Minibinder substitutions against a NusB/RsmB/TIM44 domain-containing protein

The target was a NusB/RsmB/TIM44 domain-containing protein from an Acidobacteriota bacterium, and the sequence used may represent a single domain. Its binding site combined helical surfaces, bearing both nonpolar and polar side chains, with loops that included several acidic residues.

Target sequence: MWNARKIIKDLADPERRRRILVAFWRFGDDTAKLIAIAQIAKALHFREESIRKMPLEKKADLFASRASAPEFEQALDTALMHYHTHEQNALLAAFLDHWEIPHVNGSIEVEEYAAPSIDQVRDAVKSLDNFPPRDVAIYLASAGLLMGDEWRAATWPVVDEMAGSLSGV

Starting minibinder, 80 residues: NKIRELRALKHNLKIELRIKAKAFANYVMAFLRGVKRAIERGLTDDDIKEIKEDIERIKEIAKALQAQYERLMSVIKALS

Co-folded model of the target and the binder:
Amino acid sequence: MWNARKIIKDLADPERRRRILVAFWRFGDDTAKLIAIAQIAKALHFREESIRKMPLEKKADLFASRASAPEFEQALDTALMHYHTHEQNALLAAFLDHWEIPHVNGSIEVEEYAAPSIDQVRDAVKSLDNFPPRDVAIYLASAGLLMGDEWRAATWPVVDEMAGSLSGV
Amino acid sequence: NKIRELRALKHNLKIELRIKAKAFANYVMAFLRGVKRAIERGLTDDDIKEIKEDIERIKEIAKALQAQYERLMSVIKALS
Repeated sequence: MWNARKIIKDLADPERRRRILVAFWRFGDDTAKLIAIAQIAKALHFREESIRKMPLEKKADLFASRASAPEFEQALDTALMHYHTHEQNALLAAFLDHWEIPHVNGSIEVEEYAAPSIDQVRDAVKSLDNFPPRDVAIYLASAGLLMGDEWRAATWPVVDEMAGSLSGV
Repeated sequence: NKIRELRALKHNLKIELRIKAKAFANYVMAFLRGVKRAIERGLTDDDIKEIKEDIERIKEIAKALQAQYERLMSVIKALS
């Protein structure tokens, strides 16, 4: 069973975790940022204006300090979405091309499409061996988290298979 | 082309809106639970001040969510 906290903690290394959390502040929408700032301010007794003025890296550090708290679940979902759509375009595009799902630079551009089957996910992982396994695992787990139950059913079993190898580093 | 780009934007905006709607709902629910507990134990001046501040934040978040919804609707209209 995956969630954004486990993806970021267990599948990402420290550098990937930092990039995901920075992506929240760099690319996140105003709704997401307003909620996160209010919650951080309340939890840590900061003024909201002080948080808004912080450099991205410091905001990411504060976010990291709160990442395990349940109220930040949707903020981490947002971070994963923006990380992938803005900084992992080539990976998204390669996998969507493999499954023949129409997209623009990794962003799906059709209303009706089938999620890949579990076997199609396994085939894509084998075929697209030029991407770091951690990047692939983070992507597949995030797709299962964000894209609905059919994506989850196809991707999470493959992530579970991959995670054993990642932890063995 | 531009139609494909709008379709991709629509897809991503739907996912974003769903995440943000959940986040807003959870924020409001946490606020309401806190107000209920404060009433049950007896409201203080500090509680009243905190409630007022939380209401203003909810208003700000609601405006941002509305703007995000309107962006999605404008993309849908452009594709129709």

All structures and binding outcomes here came from computational prediction, and none was measured experimentally.

The binder met the target with two helices. The first ran from the target loop spanning His103 to Tyr113, past Met81 and Gln74, to Gln39. The second lay along the target stretch from Asp29 to Glu48. Each variant was built on and compared with the baseline, meaning the best design up to that point.

R57H, in the binder's second helix, left predicted binding about the same. Arginine had rested against the target's Ala38 and Glu48 and formed a salt bridge with the latter. Histidine touched both and made a hydrogen bond to Glu48, which may have been an adequate replacement. The baseline kept Arg57.

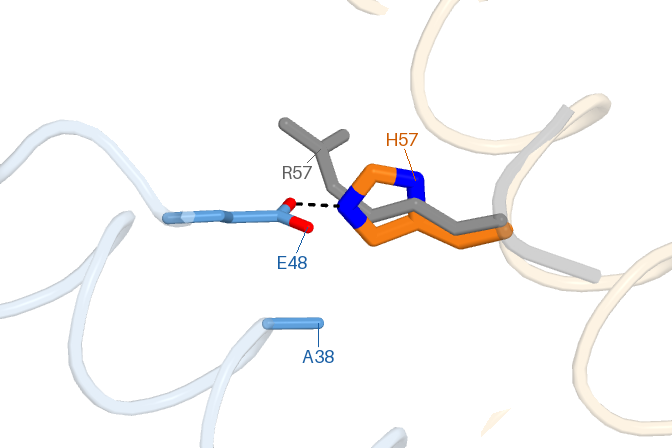
R57H beside target Ala38 and Glu48, with the old side chain in gray, the new one in orange and target residues in blue. The close-ups each come from a single predicted structure, whose polar contacts are dashed; some don't hold up in repeat predictions, and the text doesn't count them.

R18H, in the first helix, was computed to be neutral and was not carried forward. The long arginine had reached the backbone of target Leu146 with a hydrogen bond, whereas the shorter histidine made no consistent contact. That bond apparently contributed little.

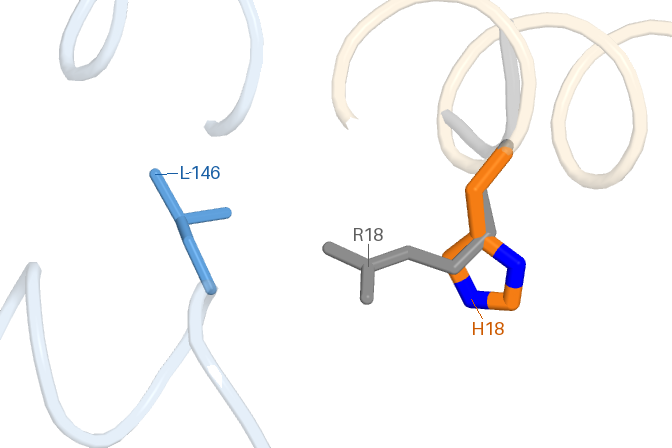
R18H and target Leu146.

With K22Q, the prediction hardly moved. Lysine and glutamine both lay against target Gln74, suggesting that this first-helix contact did not depend on a positive charge. Lys22 stayed.

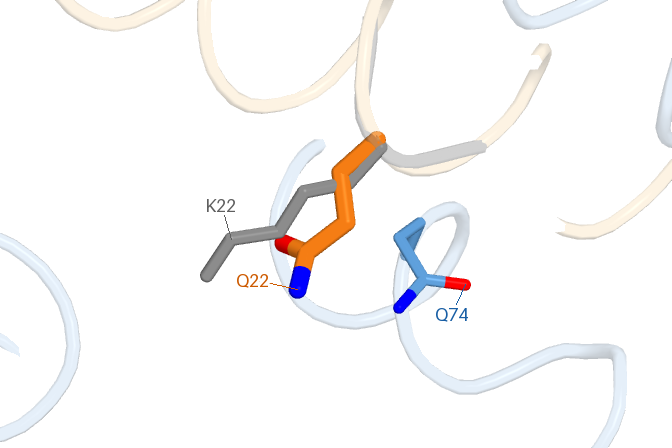
K22Q and target Gln74.

A23Y gave a predicted gain and became the baseline. In the middle of the interface, this first-helix alanine had touched only target Gln74. Tyrosine kept that contact, extended to Ala32, Ile35, Gln39 and Ala75, and formed hydrogen bonds with Gln39 and the backbone of Ala36. Nearby, binder Tyr27 picked up target Ile35, while binder Lys20 stopped packing against target Asp29. The ring probably filled space between the target's helices that a methyl group had left empty.

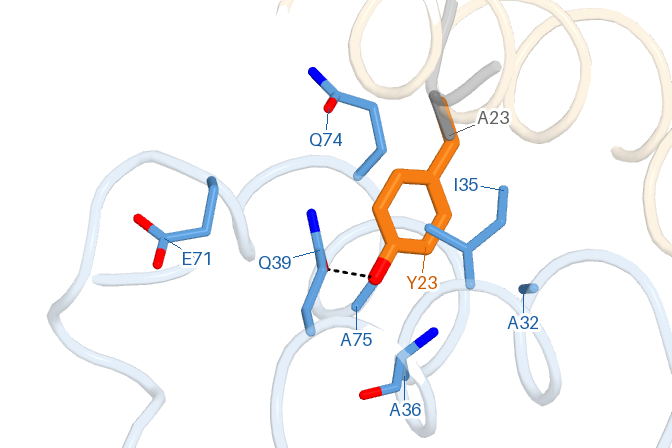
A23Y among target Ala32, Ile35, Ala36, Gln39, Gln74 and Ala75.

I61V made no appreciable difference to predicted binding and was set aside. From the second helix, isoleucine had packed against target Leu34 and Ile35. Valine, a carbon smaller but also branched and nonpolar, still reached both.

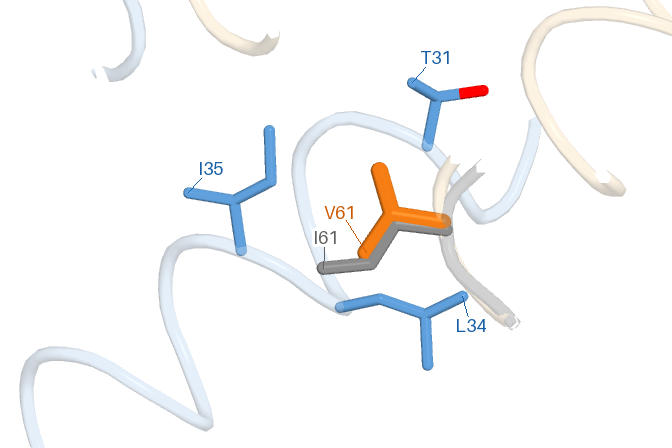
I61V with target Thr31, Leu34 and Ile35.

K20A was computed to be favorable and joined A23Y in the baseline. The first-helix lysine had formed a salt bridge with target Asp29 and lain against Thr31 and Ala32, while alanine touched only Thr31. Binder Glu16 gained contact with target Asp29 and a hydrogen bond to His82, and binder Ala64 met target Asp30. Binder Tyr23 lost its bond to the target's Ala36 backbone. The contacts alone did not explain the gain, but a long, charged side chain may have cost more to fit here than its salt bridge repaid.

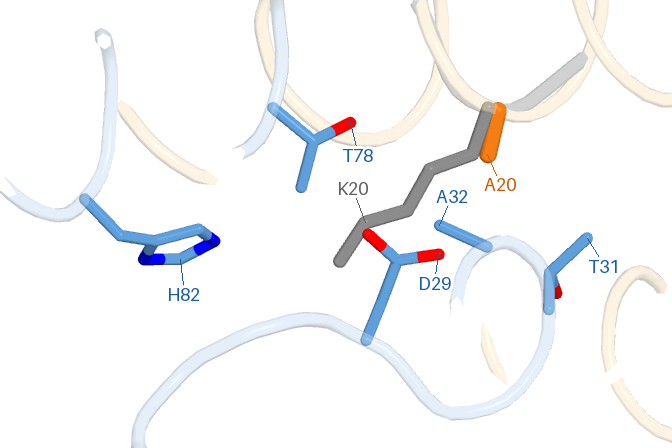
K20A with target Asp29, Thr31, Ala32, Thr78 and His82.

On this new baseline, I61V was tried again, with no predicted gain or loss. This time valine held target Ile35 but gave up Leu34. Binder Tyr23 recovered its bond to the target's Ala36 backbone, while binder Tyr27 lost target Ala38 and Gln39. A smaller nonpolar residue again seemed sufficient, and Ile61 remained.

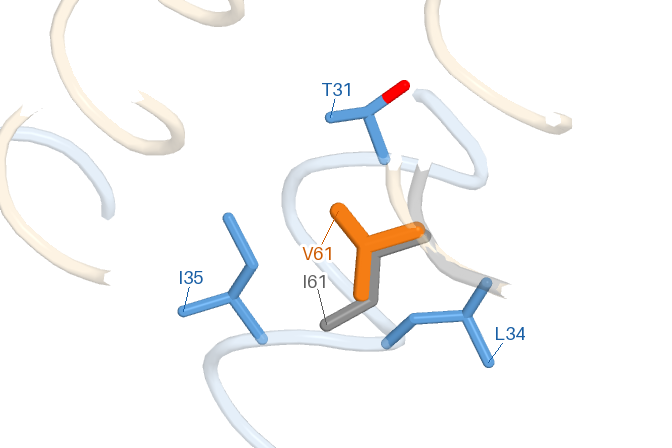
I61V on the A23Y + K20A background, with target Thr31, Leu34 and Ile35.

K14R was a predicted tie, so the lysine stayed. Either side chain formed a salt bridge from the first helix to Glu111 in the target's loop, as expected for an exchange between two long, positive residues.

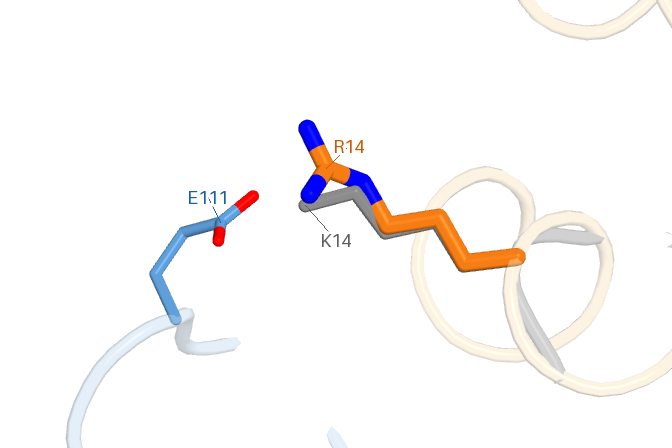
K14R and target Glu111.

I61E produced a large predicted loss and was discarded. Where isoleucine had packed against target Leu34 and Ile35, glutamate only grazed Ile35 and Gln39, and the binder shifted on the target. Binder Ile19 came against target Met81 and Leu146, and binder Tyr23 against target Glu73. Binder Arg7 lost its salt bridge to target Glu109, and binder Glu16 left target Asp29. Since valine had been tolerated, the likely cause was placing a carboxylate, which is costly to remove from water, against a nonpolar patch.

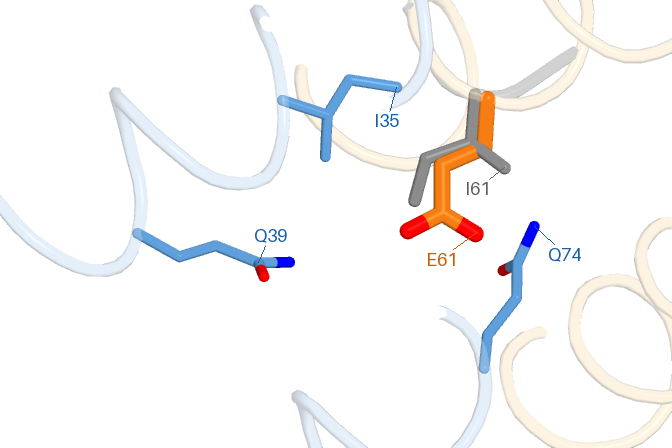
I61E with target Ile35, Gln39 and Gln74, the old binder overlaid on the new pose.

E16A had little computed effect and was not adopted. The first-helix glutamate had touched target Met81 and hydrogen-bonded to His82, but also pressed against the similarly charged Asp29. Alanine kept only Met81. Elsewhere, binder Ile19 reached target Thr78, and binder Tyr23 and Gln68 gained hydrogen bonds to the target's Ala36 backbone and Asp29, respectively. Relief of charge repulsion may have offset the lost bond.

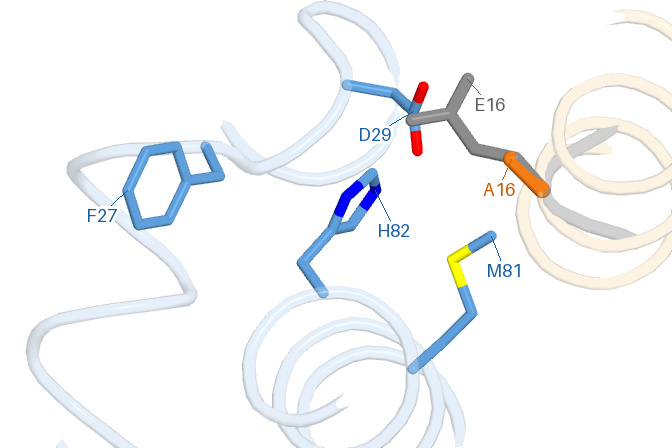
E16A with target Phe27, Asp29, Met81 and His82.

Y23F came out level with the baseline in predicted binding. Without the hydroxyl, the ring lost its contact and hydrogen bond with target Gln39 but still packed against Ala32, Ile35, Gln74 and Ala75. This suggested that the earlier gain over alanine came mainly from the ring. Tyr23 was retained.

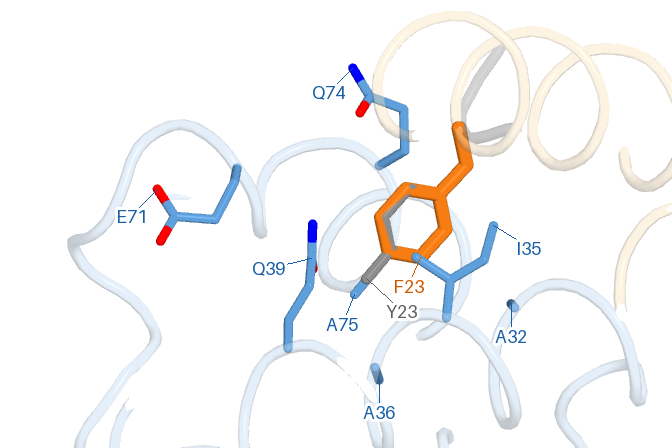
Y23F among target Ala32, Ile35, Gln39, Gln74 and Ala75.

For E16P, the computed result was essentially unchanged. Proline touched target Met81 and His82, dropping both the hydrogen bond to His82 and the close approach to Asp29. Binder Gln68 gained a hydrogen bond to target Asp29, and binder Asn12 lost target Met81. As with alanine, the glutamate appeared dispensable, although it stayed in the baseline. Proline usually destabilizes the middle of a helix, so this result was no assurance of good folding.

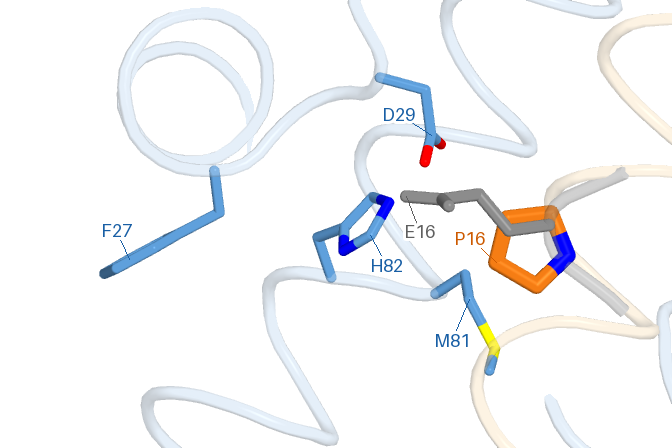
E16P with target Phe27, Asp29, Met81 and His82.

R7Q neither helped nor hurt predicted binding and was not kept. Near the start of the first helix, glutamine still rested on target Glu109 but could not form arginine's salt bridge. Binder Arg4 also paired with Glu109 in the baseline, which may have made the bridge redundant.

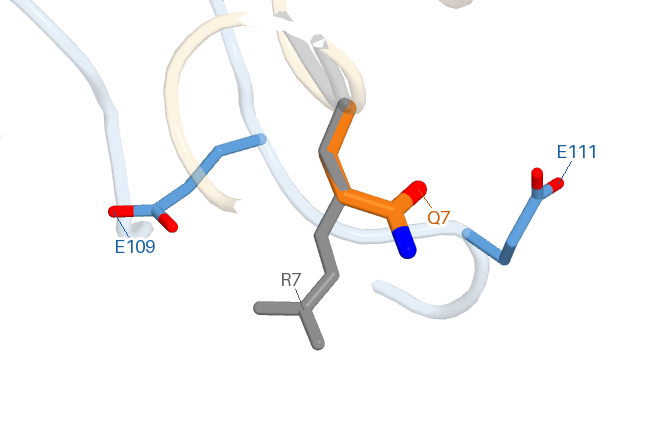
R7Q with target Glu109 and Glu111.

Q68L was computed to be about equal to the baseline, which kept its glutamine. This second-helix residue had touched target Asp29 and hydrogen-bonded to Thr31, and leucine preserved only the Asp29 contact. Binder Glu16 gained a hydrogen bond to the target's Asp29 backbone and packed against His82, perhaps compensating.

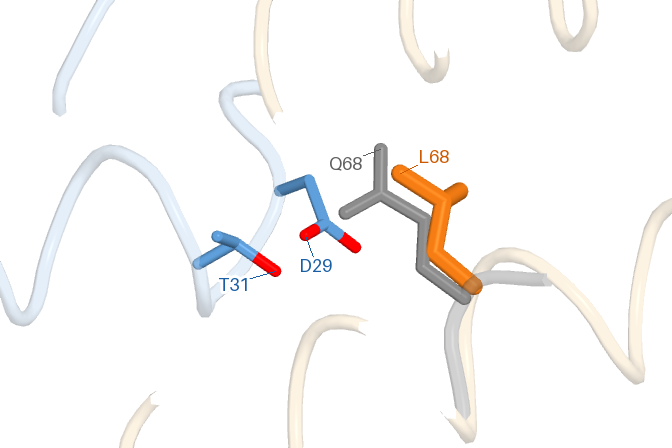
Q68L with target Asp29 and Thr31.

N12L brought no clear predicted change. The first-helix asparagine had touched target Met81 and hydrogen-bonded to Ser107, whereas leucine packed against Met81, Thr85 and Ser107. Broader nonpolar contact seemed an even trade for the bond, and Asn12 stayed.

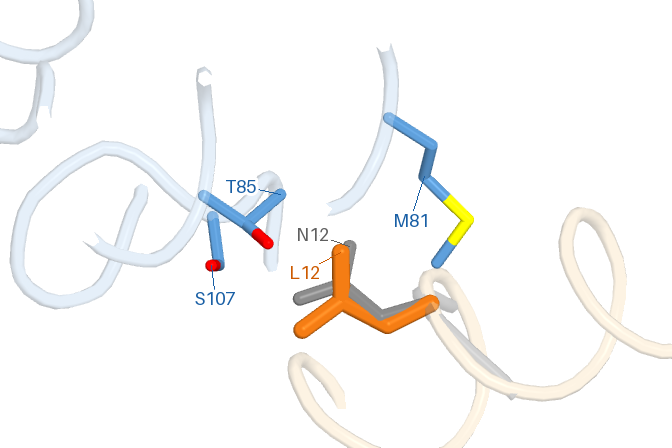
N12L with target Met81, Thr85 and Ser107.

E5L was neutral in the prediction and was not taken up. Glutamate had only brushed target Val104, while leucine settled against it, and binder Tyr23 regained its bond to the target's Ala36 backbone. Leucine suits a valine neighbor, but this contact at the end of the first helix was possibly too exposed to matter.

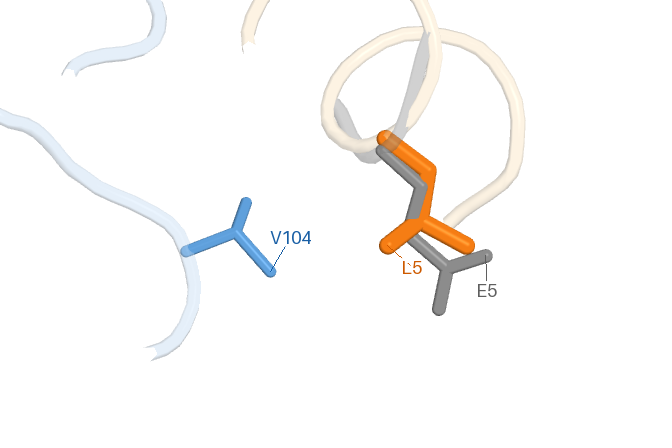
E5L and target Val104.

After H11I, predicted binding remained much as before. The first-helix histidine had packed against target Ile108, Tyr113 and Met147, with a hydrogen bond to Tyr113. Isoleucine kept Ile108 and otherwise lay along Glu109, Val110 and Glu111, while binder Ala8 lost target Val104. The loop apparently accepted either arrangement, and His11 was retained.

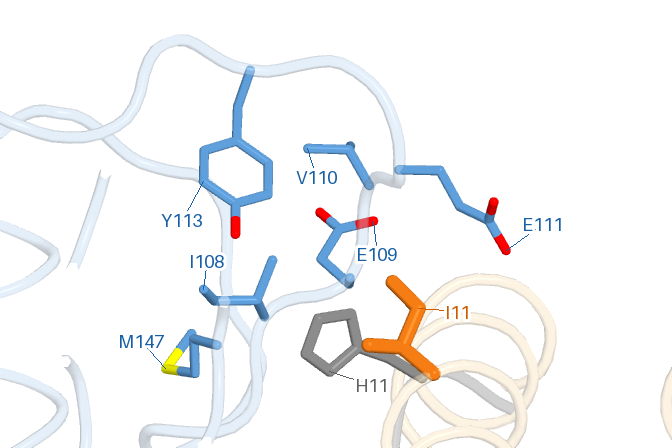
H11I with target Ile108, Glu109, Val110, Glu111, Tyr113 and Met147.

R57F showed no computed advantage or penalty, leaving the baseline as it was. Phenylalanine gave up the salt bridge to target Glu48, still touched Ala38 and Glu48, and added Leu34. Salt bridges appeared from binder Asp54 to target Lys42 and from binder Glu60 to target Arg52. Together with the histidine variant, this suggested that position 57 did not need its charge.

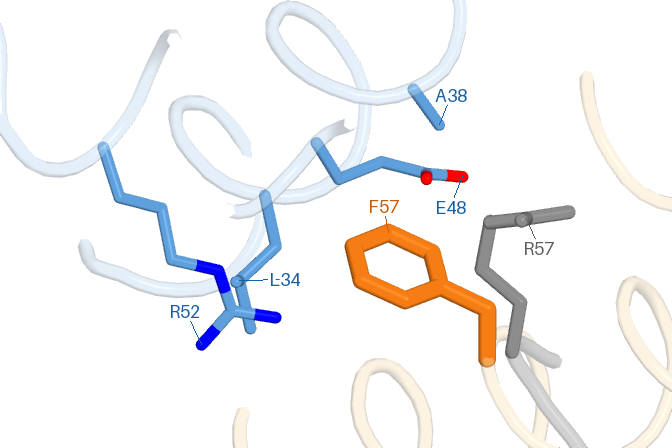
R57F with target Leu34, Ala38, Glu48 and Arg52.

The best design overall was K20A + A23Y. It showed a large predicted gain over the starting design, and its interface was modelled with confidence.

Final sequence: NKIRELRALKHNLKIELRIAAKYFANYVMAFLRGVKRAIERGLTDDDIKEIKEDIERIKEIAKALQAQYERLMSVIKALS

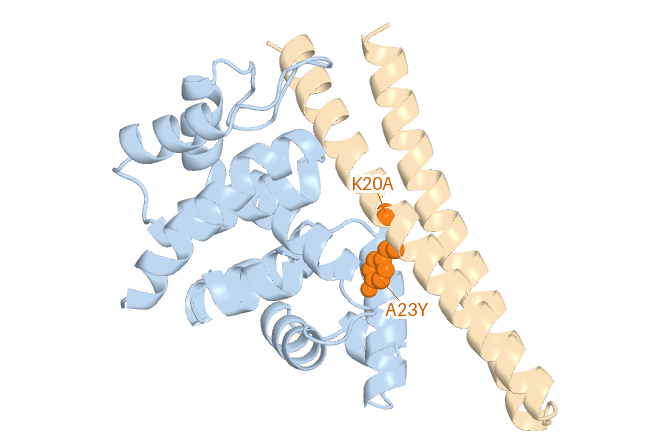
The final complex, with the target in pale blue, the binder in pale orange and the side chains changed by K20A + A23Y as orange spheres.

The predictions favored a binder that fitted closely against the target's helices around Thr31 to Gln39 and Gln74. Binder position 23 was best served by an aromatic ring, either tyrosine or phenylalanine, reaching target Ala32, Ile35, Gln74 and Ala75. Position 20, facing target Thr31, did better with a small alanine than with lysine. Position 61 called for a nonpolar side chain, isoleucine or valine, against target Ile35.

Around this center, the models accepted varied chemistry at binder positions 5, 7, 11, 12, 16, 18, 22, 57 and 68, although each substitution was tested singly and several together might behave differently. Position 14 took either lysine or arginine opposite target Glu111. Individual salt bridges and hydrogen bonds were often expendable, and extra nonpolar contact at the edge brought no predicted gain. The predictions argued against leaving the space at position 23 unfilled, keeping lysine at position 20 for its salt bridge and, most strongly, placing a negative charge at position 61 against the target's Leu34 and Ile35.